Client: The target is a polyketide cyclase from an Actinomycetota bacterium. How does a small helical binder hold on to a site where exposed strands and loops mix greasy side chains with charges of both signs?

Consultant: It has to cover the nonpolar patches while giving nearby polar groups partners to replace the water they lose. Every structure and outcome here is computed, so a prediction rather than an assay settles each comparison.

Client: The target sequence is: MEYETSVDIQAHPELVWRVLMDIVAWPKWTDSVTWLARVEDKPLAEGSEVQIKQPKLKAAVWTVSALVPARSFSWTNSGAGVTTEVDHELVPTTSGTTVTLRVRQSGALAGISGFIGGSATRRSIEEQAAGLLAHCESEPDAEADSNRV

The starting 69-residue minibinder, where all swaps are made, is: MSKLEQVLERIAEDAEDPEEAEEIRESARIKKSPGALHDFLKAVAEAVYEDEELKYEVFRLIDEAMAAE

Structure prediction before any mutation:
Amino acid sequence: MEYETSVDIQAHPELVWRVLMDIVAWPKWTDSVTWLARVEDKPLAEGSEVQIKQPKLKAAVWTVSALVPARSFSWTNSGAGVTTEVDHELVPTTSGTTVTLRVRQSGALAGISGFIGGSATRRSIEEQAAGLLAHCESEPDAEADSNRV
Amino acid sequence: MSKLEQVLERIAEDAEDPEEAEEIRESARIKKSPGALHDFLKAVAEAVYEDEELKYEVFRLIDEAMAAE
Repeated sequence: MEYETSVDIQAHPELVWRVLMDIVAWPKWTDSVTWLARVEDKPLAEGSEVQIKQPKLKAAVWTVSALVPARSFSWTNSGAGVTTEVDHELVPTTSGTTVTLRVRQSGALAGISGFIGGSATRRSIEEQAAGLLAHCESEPDAEADSNRV
Repeated sequence: MSKLEQVLERIAEDAEDPEEAEEIRESARIKKSPGALHDFLKAVAEAVYEDEELKYEVFRLIDEAMAAE
């Protein structure tokens, strides 16, 4: 199963990237995850592990398989004969950023998973893309600086 | 037992059912640093507690426990 969705966000790629890298905050803008947490408290890089809890699913560890700052990152999870890979790509535009989310499911049981869960997976990444757009376009000044003058 | 682990047990005990509580405990065990456990506890507390005043107080307990590390 393969699927992608794209949204055009009126925000700079660096802002969108900061939102994506703040993984603990994802539940604030998408209902497709209950919580996310890093296994080690260091900046995400290739090989980093993130534990993700989705509604009605057991928490699972996702491994960052590729990360290019402000351009893209991917992570994978394998279990029950299925491997899922999700790619996140940021492309600068004249009005902001186009973000593309791609999901691919493979493995021995991926055919069964794709027929039964394929709609839910597509809906999940579509909801994430829409939530990311809404959040980034409503995002106030990103404040390390809480003190506005 | 660290202060962070004491807060973890309070959050796990407040989970709606025993399976969620055990999942929270198992998830905490794989965190490899106090900072990762701190971030995890805030993420889980956001999900476990619906009352905003209680959630705020739990966040304060988490931060105090981290400062004691």

Where does it sit?

Consultant: Its second and third helices and the loop between them lie across the target's Trp35, Ala37, Val39 and Gln51. The target's Asp41 is on one flank, its Lys53 and Lys58 on the other.

Client: In the first round, how does G35R alter recognition of the target?

Consultant: Predicted recognition improves, making this the running best. Glycine in the third helix only grazes the target's Asp41, while arginine rests against it. A longer, positive side chain plausibly suits that acidic spot.

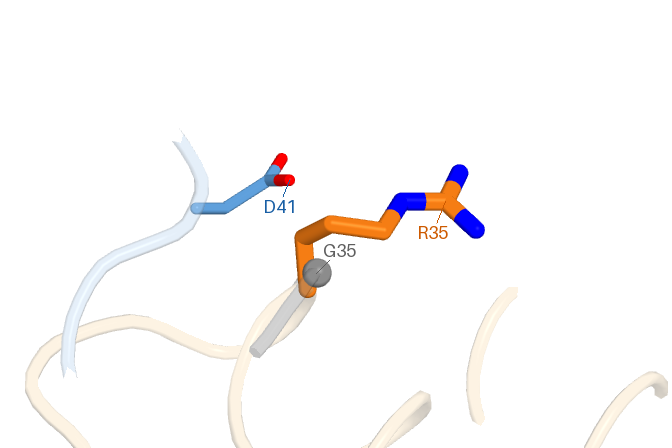
G35R beside the target's Asp41, with the old side chain gray, the new one orange and target residues blue. Only one of the repeated predictions is pictured each time, with dashes for its possible hydrogen bonds; the text follows the consensus of the predictions, so the two can differ.

Client: Does combining S27Q, K32G, F40L and V44L make a better binder than the running best?

Consultant: No, it is predicted to be far poorer, with no reliable pose. The binder's Ser27, Phe40 and Val44 all normally touch the target's Trp35, and its Lys32 pairs with the target's Glu40. No single swap can be blamed.

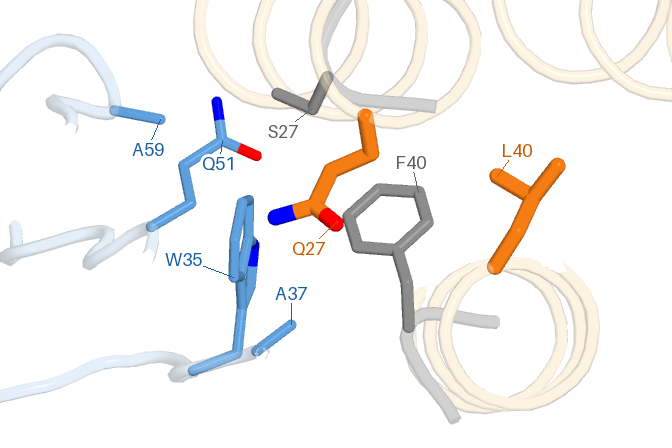
S27Q and F40L, laid onto the earlier pose, with the target's Trp35, Ala37, Gln51 and Ala59.

Client: Does I30V push affinity up or down?

Consultant: Down, in the prediction. Isoleucine in the second helix leans on the target's Gln51; valine, a carbon shorter, meets the target's Val39 instead. That exchange seems a poor one in this setting.

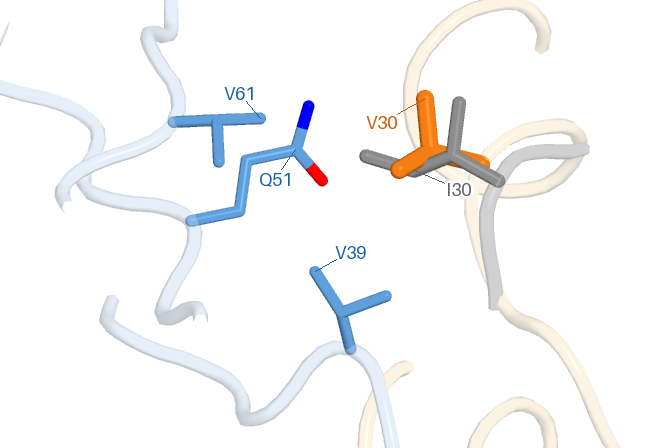
I30V with the target's Val39, Gln51 and Val61.

Client: How would you describe the impact of S27L with F40V?

Consultant: Strongly negative, most likely, and the model cannot place the binder confidently. Leucine lacks the hydroxyl that Ser27 offers the target's Gln51, and valine lacks the ring that Phe40 lays on the target's Trp35 and Ala37. Either could matter.

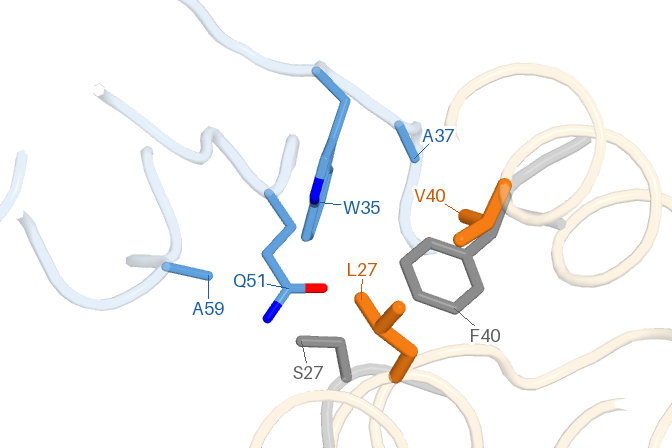
S27L and F40V, laid onto the earlier pose, with the target's Trp35, Ala37, Gln51 and Ala59.

Client: What do S27Y, D39V, F40I and V44A do to recognition?

Consultant: Predicted recognition worsens sharply, leaving no dependable pose. Valine removes the binder's Asp39 charge from beside the target's Asp41, but the other swaps all remodel contacts with the target's Trp35, which may outweigh any relief.

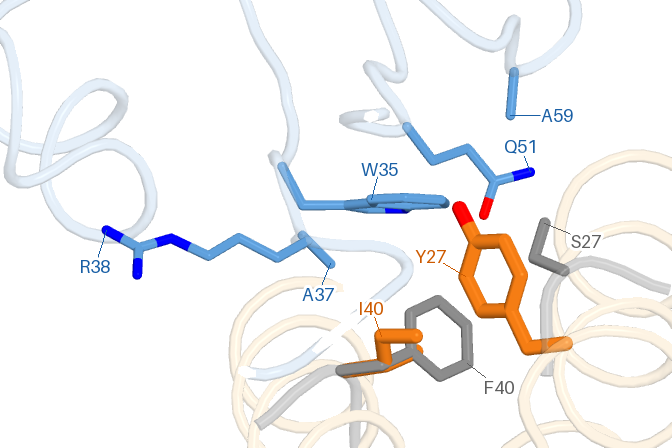
S27Y and F40I, laid onto the earlier pose, with the target's Trp35, Ala37, Arg38, Gln51 and Ala59.

Client: Is the I30W version a better binder?

Consultant: No, it is modelled as much poorer. Tryptophan reaches the target's Val39 and Val61 as well as Gln51, but the binder's Ser27 loses its hydrogen bond to Gln51. The bulky ring may disturb the fit around it.

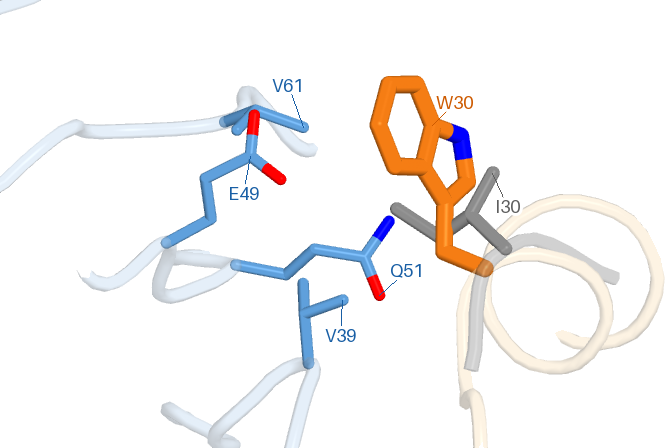
I30W with the target's Val39, Glu49, Gln51 and Val61.

Client: Which way does V44A move affinity?

Consultant: Predicted affinity goes steeply down. Valine in the third helix sits against the target's Trp35, whereas alanine keeps no lasting contact. As this swap comes alone, it suggests that covering the indole ring matters.

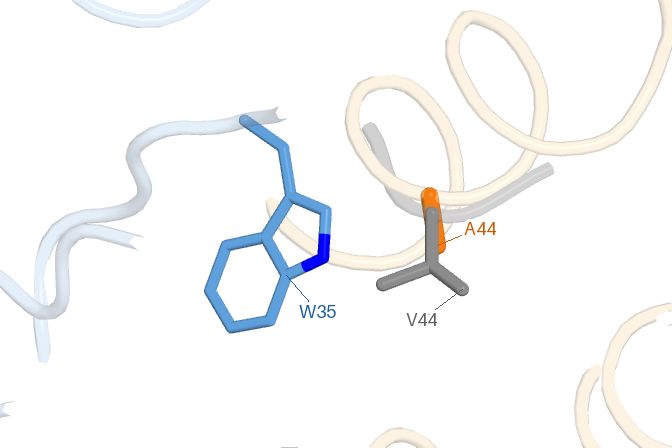
V44A with the target's Trp35.

Client: And the impact of K32F?

Consultant: Very negative, by prediction, with the pose left uncertain. The binder's loop residue Lys32 makes a backbone hydrogen bond with the target's Val39 and a salt bridge with its Glu40. Phenylalanine cannot pair charges and might also unsettle the loop.

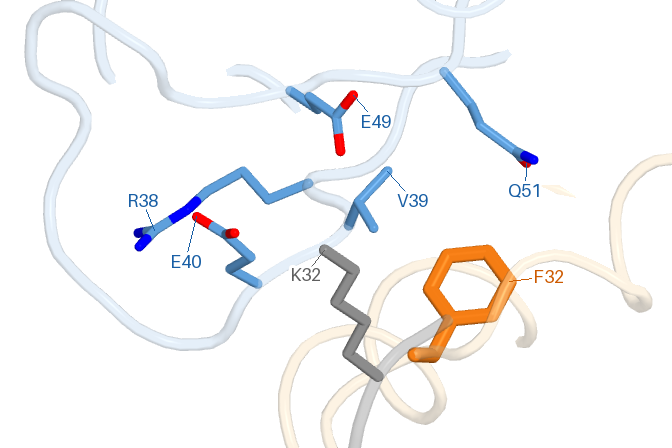
K32F with the target's Arg38, Val39, Glu40, Glu49 and Gln51.

Client: How do I30L and R35L alter recognition?

Consultant: It worsens in the model. The binder's Leu30 only brushes the target's Val39, Gln51 and Val61, where isoleucine sat firmly on Gln51. Its Leu35 still touches the target's Asp41, but without a complementary charge. Both could contribute.

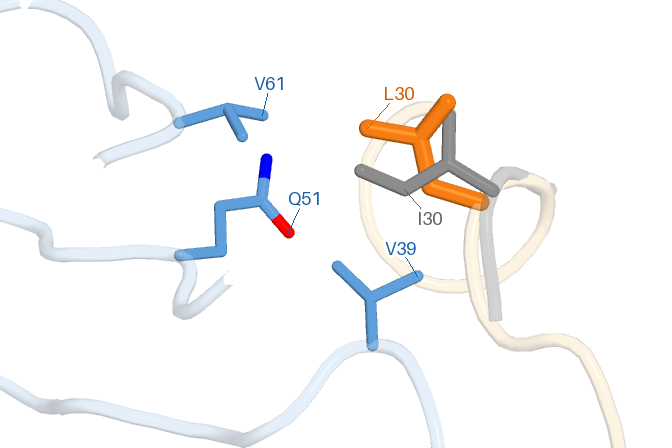
I30L with the target's Val39, Gln51 and Val61.

Client: Does S27G give a better binder?

Consultant: No, a far poorer one is predicted. Serine touches the target's Trp35 and hydrogen-bonds to its Gln51; glycine merely skims Gln51. The binder's Glu23 also stops packing against the target's Ala59. Glycine may both leave a gap and loosen the second helix.

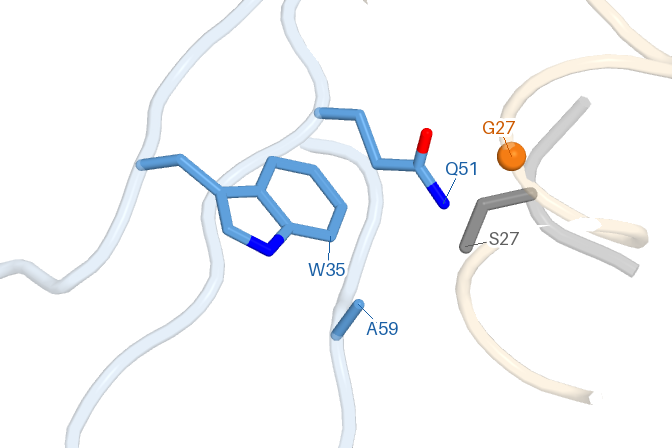
S27G with the target's Trp35, Gln51 and Ala59.

Client: Do I30V and K31Y together push affinity up or down?

Consultant: Up, as computed, so both join the running best. Like lysine, the loop's new tyrosine contacts the target's Arg38 and Val39 and hydrogen-bonds to Gln51, but it also covers Ala37. The binder's Val30 touches only lightly, and its Ser27 now bonds to Gln51 through the backbone. Since I30V alone fares worse, tyrosine probably supplies the gain.

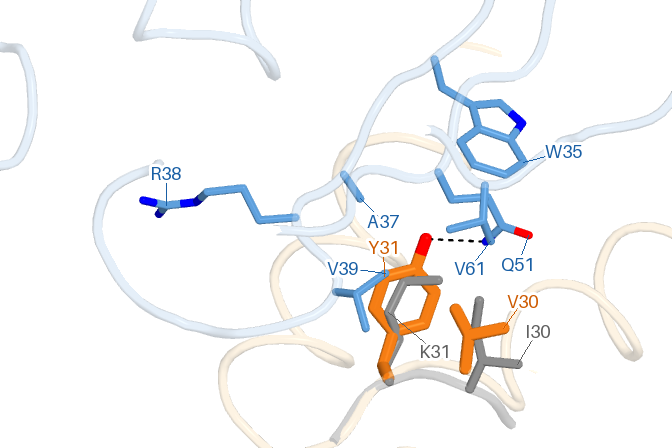
K31Y and I30V with the target's Trp35, Ala37, Arg38, Val39, Gln51 and Val61.

Client: What is the impact of A36I with D39S?

Consultant: Heavily negative, most likely; no trustworthy pose emerges. The binder's Ala36 just skirts the target's Arg38, Val39 and Asp41, so isoleucine may not have room. Serine removes an acid near that Asp41, but its own effect cannot be separated.

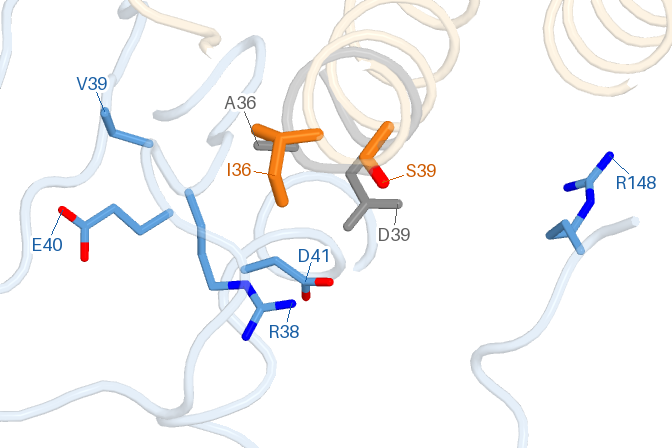
A36I and D39S with the target's Arg38, Val39, Glu40, Asp41 and Arg148.

Client: How does recognition respond to E23D and Y31W?

Consultant: It is predicted to worsen greatly, without a settled pose. Aspartate shortens the acid that pairs with the target's Lys53. Tryptophan replaces the binder's Tyr31 with a larger ring lacking the hydroxyl, which might spoil the fit by the target's Gln51.

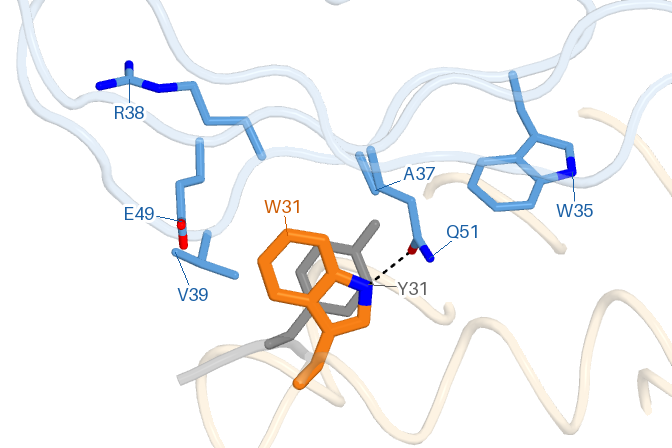
Y31W with the target's Trp35, Ala37, Arg38, Val39, Glu49 and Gln51.

Client: Is the version with P18E, E23D, D39N and E50K a better binder?

Consultant: Yes, it is predicted to be better, and all four carry forward. The binder's Asp23 keeps glutamate's links to the target's Lys53 and Ala59 backbone, and adds contact with Lys58. Its Asn39 hydrogen-bonds to the target's Asp41, replacing a like-charge encounter. Neither old nor new residues at binder positions 18 and 50 make steady contact. Elsewhere, the binder's Glu20 gains the target's Lys53 and its Ala47 reaches the target's Trp35. Credit stays with the group, though tolerating Asp23 here casts suspicion on tryptophan in the previous round.

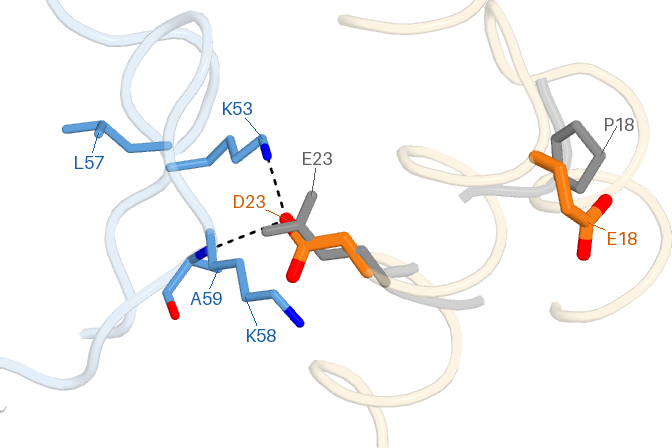
E23D and P18E with the target's Lys53, Leu57, Lys58 and Ala59.

Client: Does A47V raise or lower affinity?

Consultant: It lowers predicted affinity. At this third-helix position, alanine and valine both touch the target's Thr34 and Trp35, so the contacts do not explain the drop.

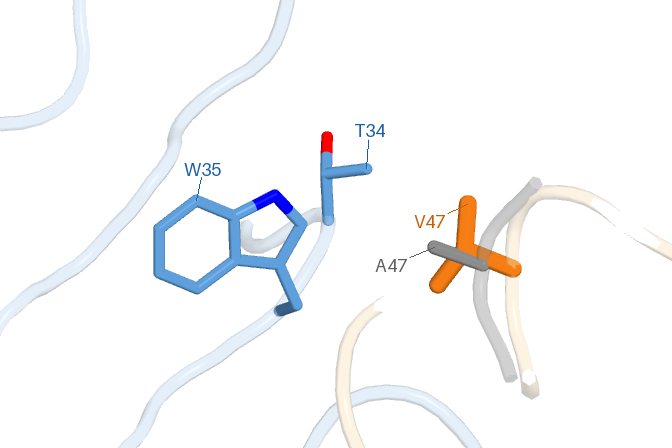
A47V with the target's Thr34 and Trp35.

Client: How would you describe the impact of Y31F and V44F?

Consultant: Markedly negative, in the model. The binder's Phe31 keeps tyrosine's packing but loses the hydrogen bond to the target's Gln51, while its Phe44 still meets the target's Trp35. The binder's Glu20 and Asp23 both lose their salt bridges to the target's Lys53. The missing hydroxyl or the added bulk could be responsible.

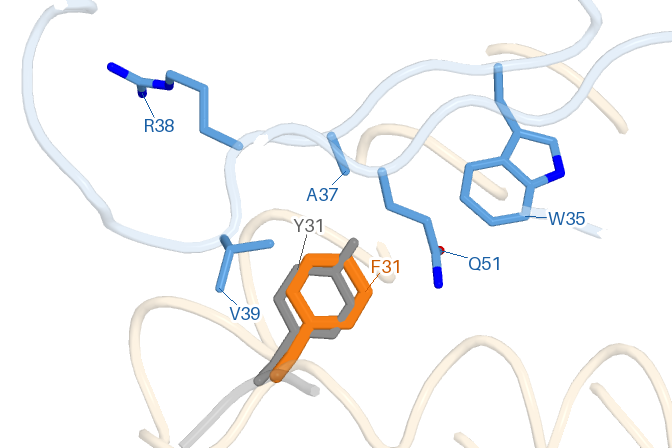
Y31F with the target's Trp35, Ala37, Arg38, Val39 and Gln51.

Client: How do E20P, S27D, V44E and A47E alter recognition?

Consultant: Predicted recognition worsens drastically, and the placement becomes unreliable. Proline removes a partner for the target's Lys53, and acids replace three uncharged residues touching its Trp35. Burying charges against that ring is probably costly.

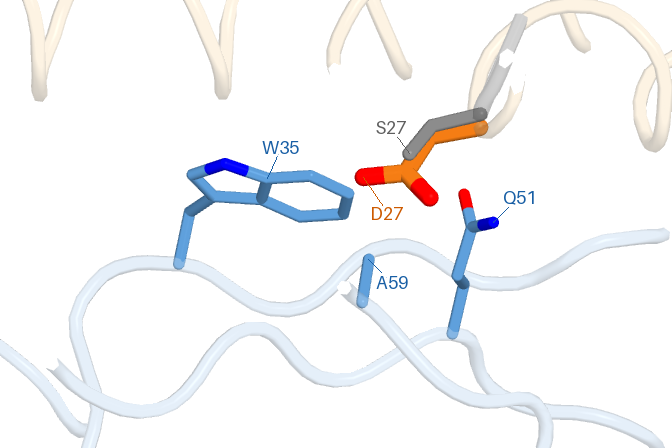
S27D, laid onto the earlier pose, with the target's Trp35, Gln51 and Ala59.

Client: Do D23Y and R35G make a better binder?

Consultant: No, the prediction is far poorer. The binder's Tyr23 lies against the target's Lys53, Lys58 and Ala59 and keeps the bond to the Ala59 backbone, but both salt bridges to Lys53 vanish. Glycine gives up arginine's packing and the salt bridge it now makes with the target's Asp41. Weakening both flanks plausibly explains the loss.

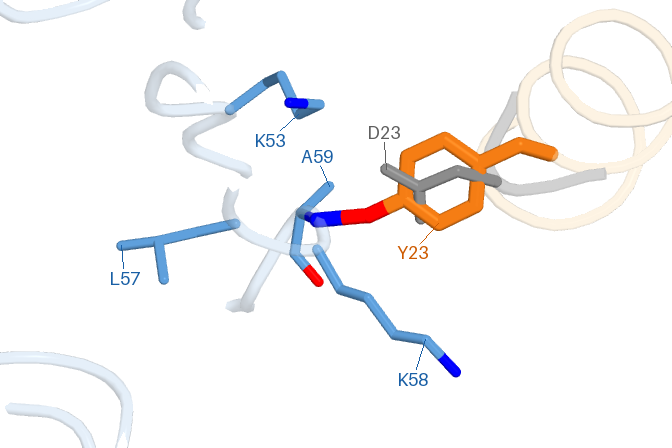
D23Y with the target's Lys53, Leu57, Lys58 and Ala59.

Client: Does R35K push affinity up or down?

Consultant: Neither direction, the prediction suggests, so arginine stays. Lysine still rests on the target's Asp41 without the salt bridge. A long, positive side chain nearby may be enough.

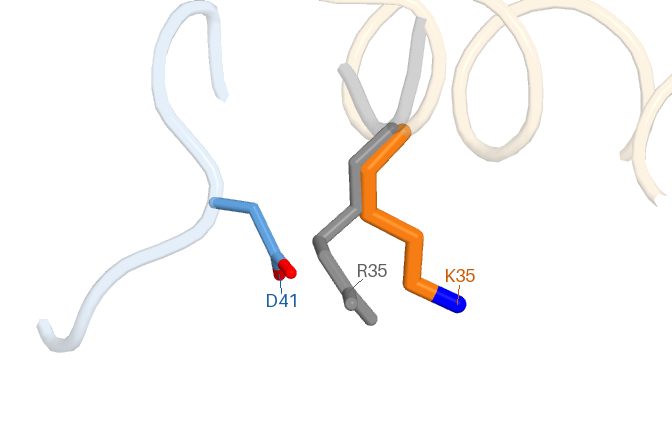
R35K with the target's Asp41.

Client: Which design is best overall?

Consultant: The one from round fourteen, carrying P18E, E23D, I30V, K31Y, G35R, D39N and E50K. It is predicted to bind far better than the start, with a confidently modelled interface.

Its sequence is: MSKLEQVLERIAEDAEDEEEAEDIRESARVYKSPRALHNFLKAVAEAVYKDEELKYEVFRLIDEAMAAE

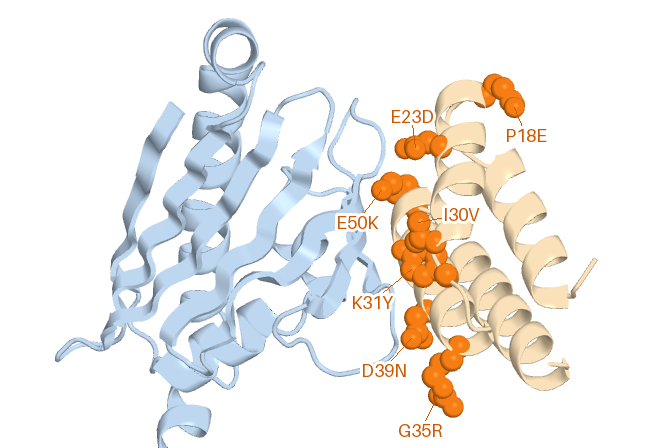
The whole final complex, with the target pale blue, the binder pale orange and side chains that differ from the start as orange spheres.

Client: So what does this target want from a binder?

Consultant: The predictions favor a close, uncharged surround for the target's Trp35, supplied by the binder's Ser27, Phe40, Val44 and Ala47, though Phe40 is never changed alone. They favor tyrosine at binder position 31, covering the target's Ala37 and Val39 while bonding to Gln51, with a modest branched side chain at 30 and lysine retained at 32.

On the flanks, the favored design offers its Glu20 and Asp23 to the target's Lys53, and its Glu26 to Lys58. Facing the target's Asp41, it has a long positive residue at binder position 35 and a neutral amide at 39.

The predictions argue against trimming the binder's Ser27 or Val44, enlarging its Ala47, putting tryptophan at 30 or phenylalanine at 32, and probably against crowding acids around the target's Trp35.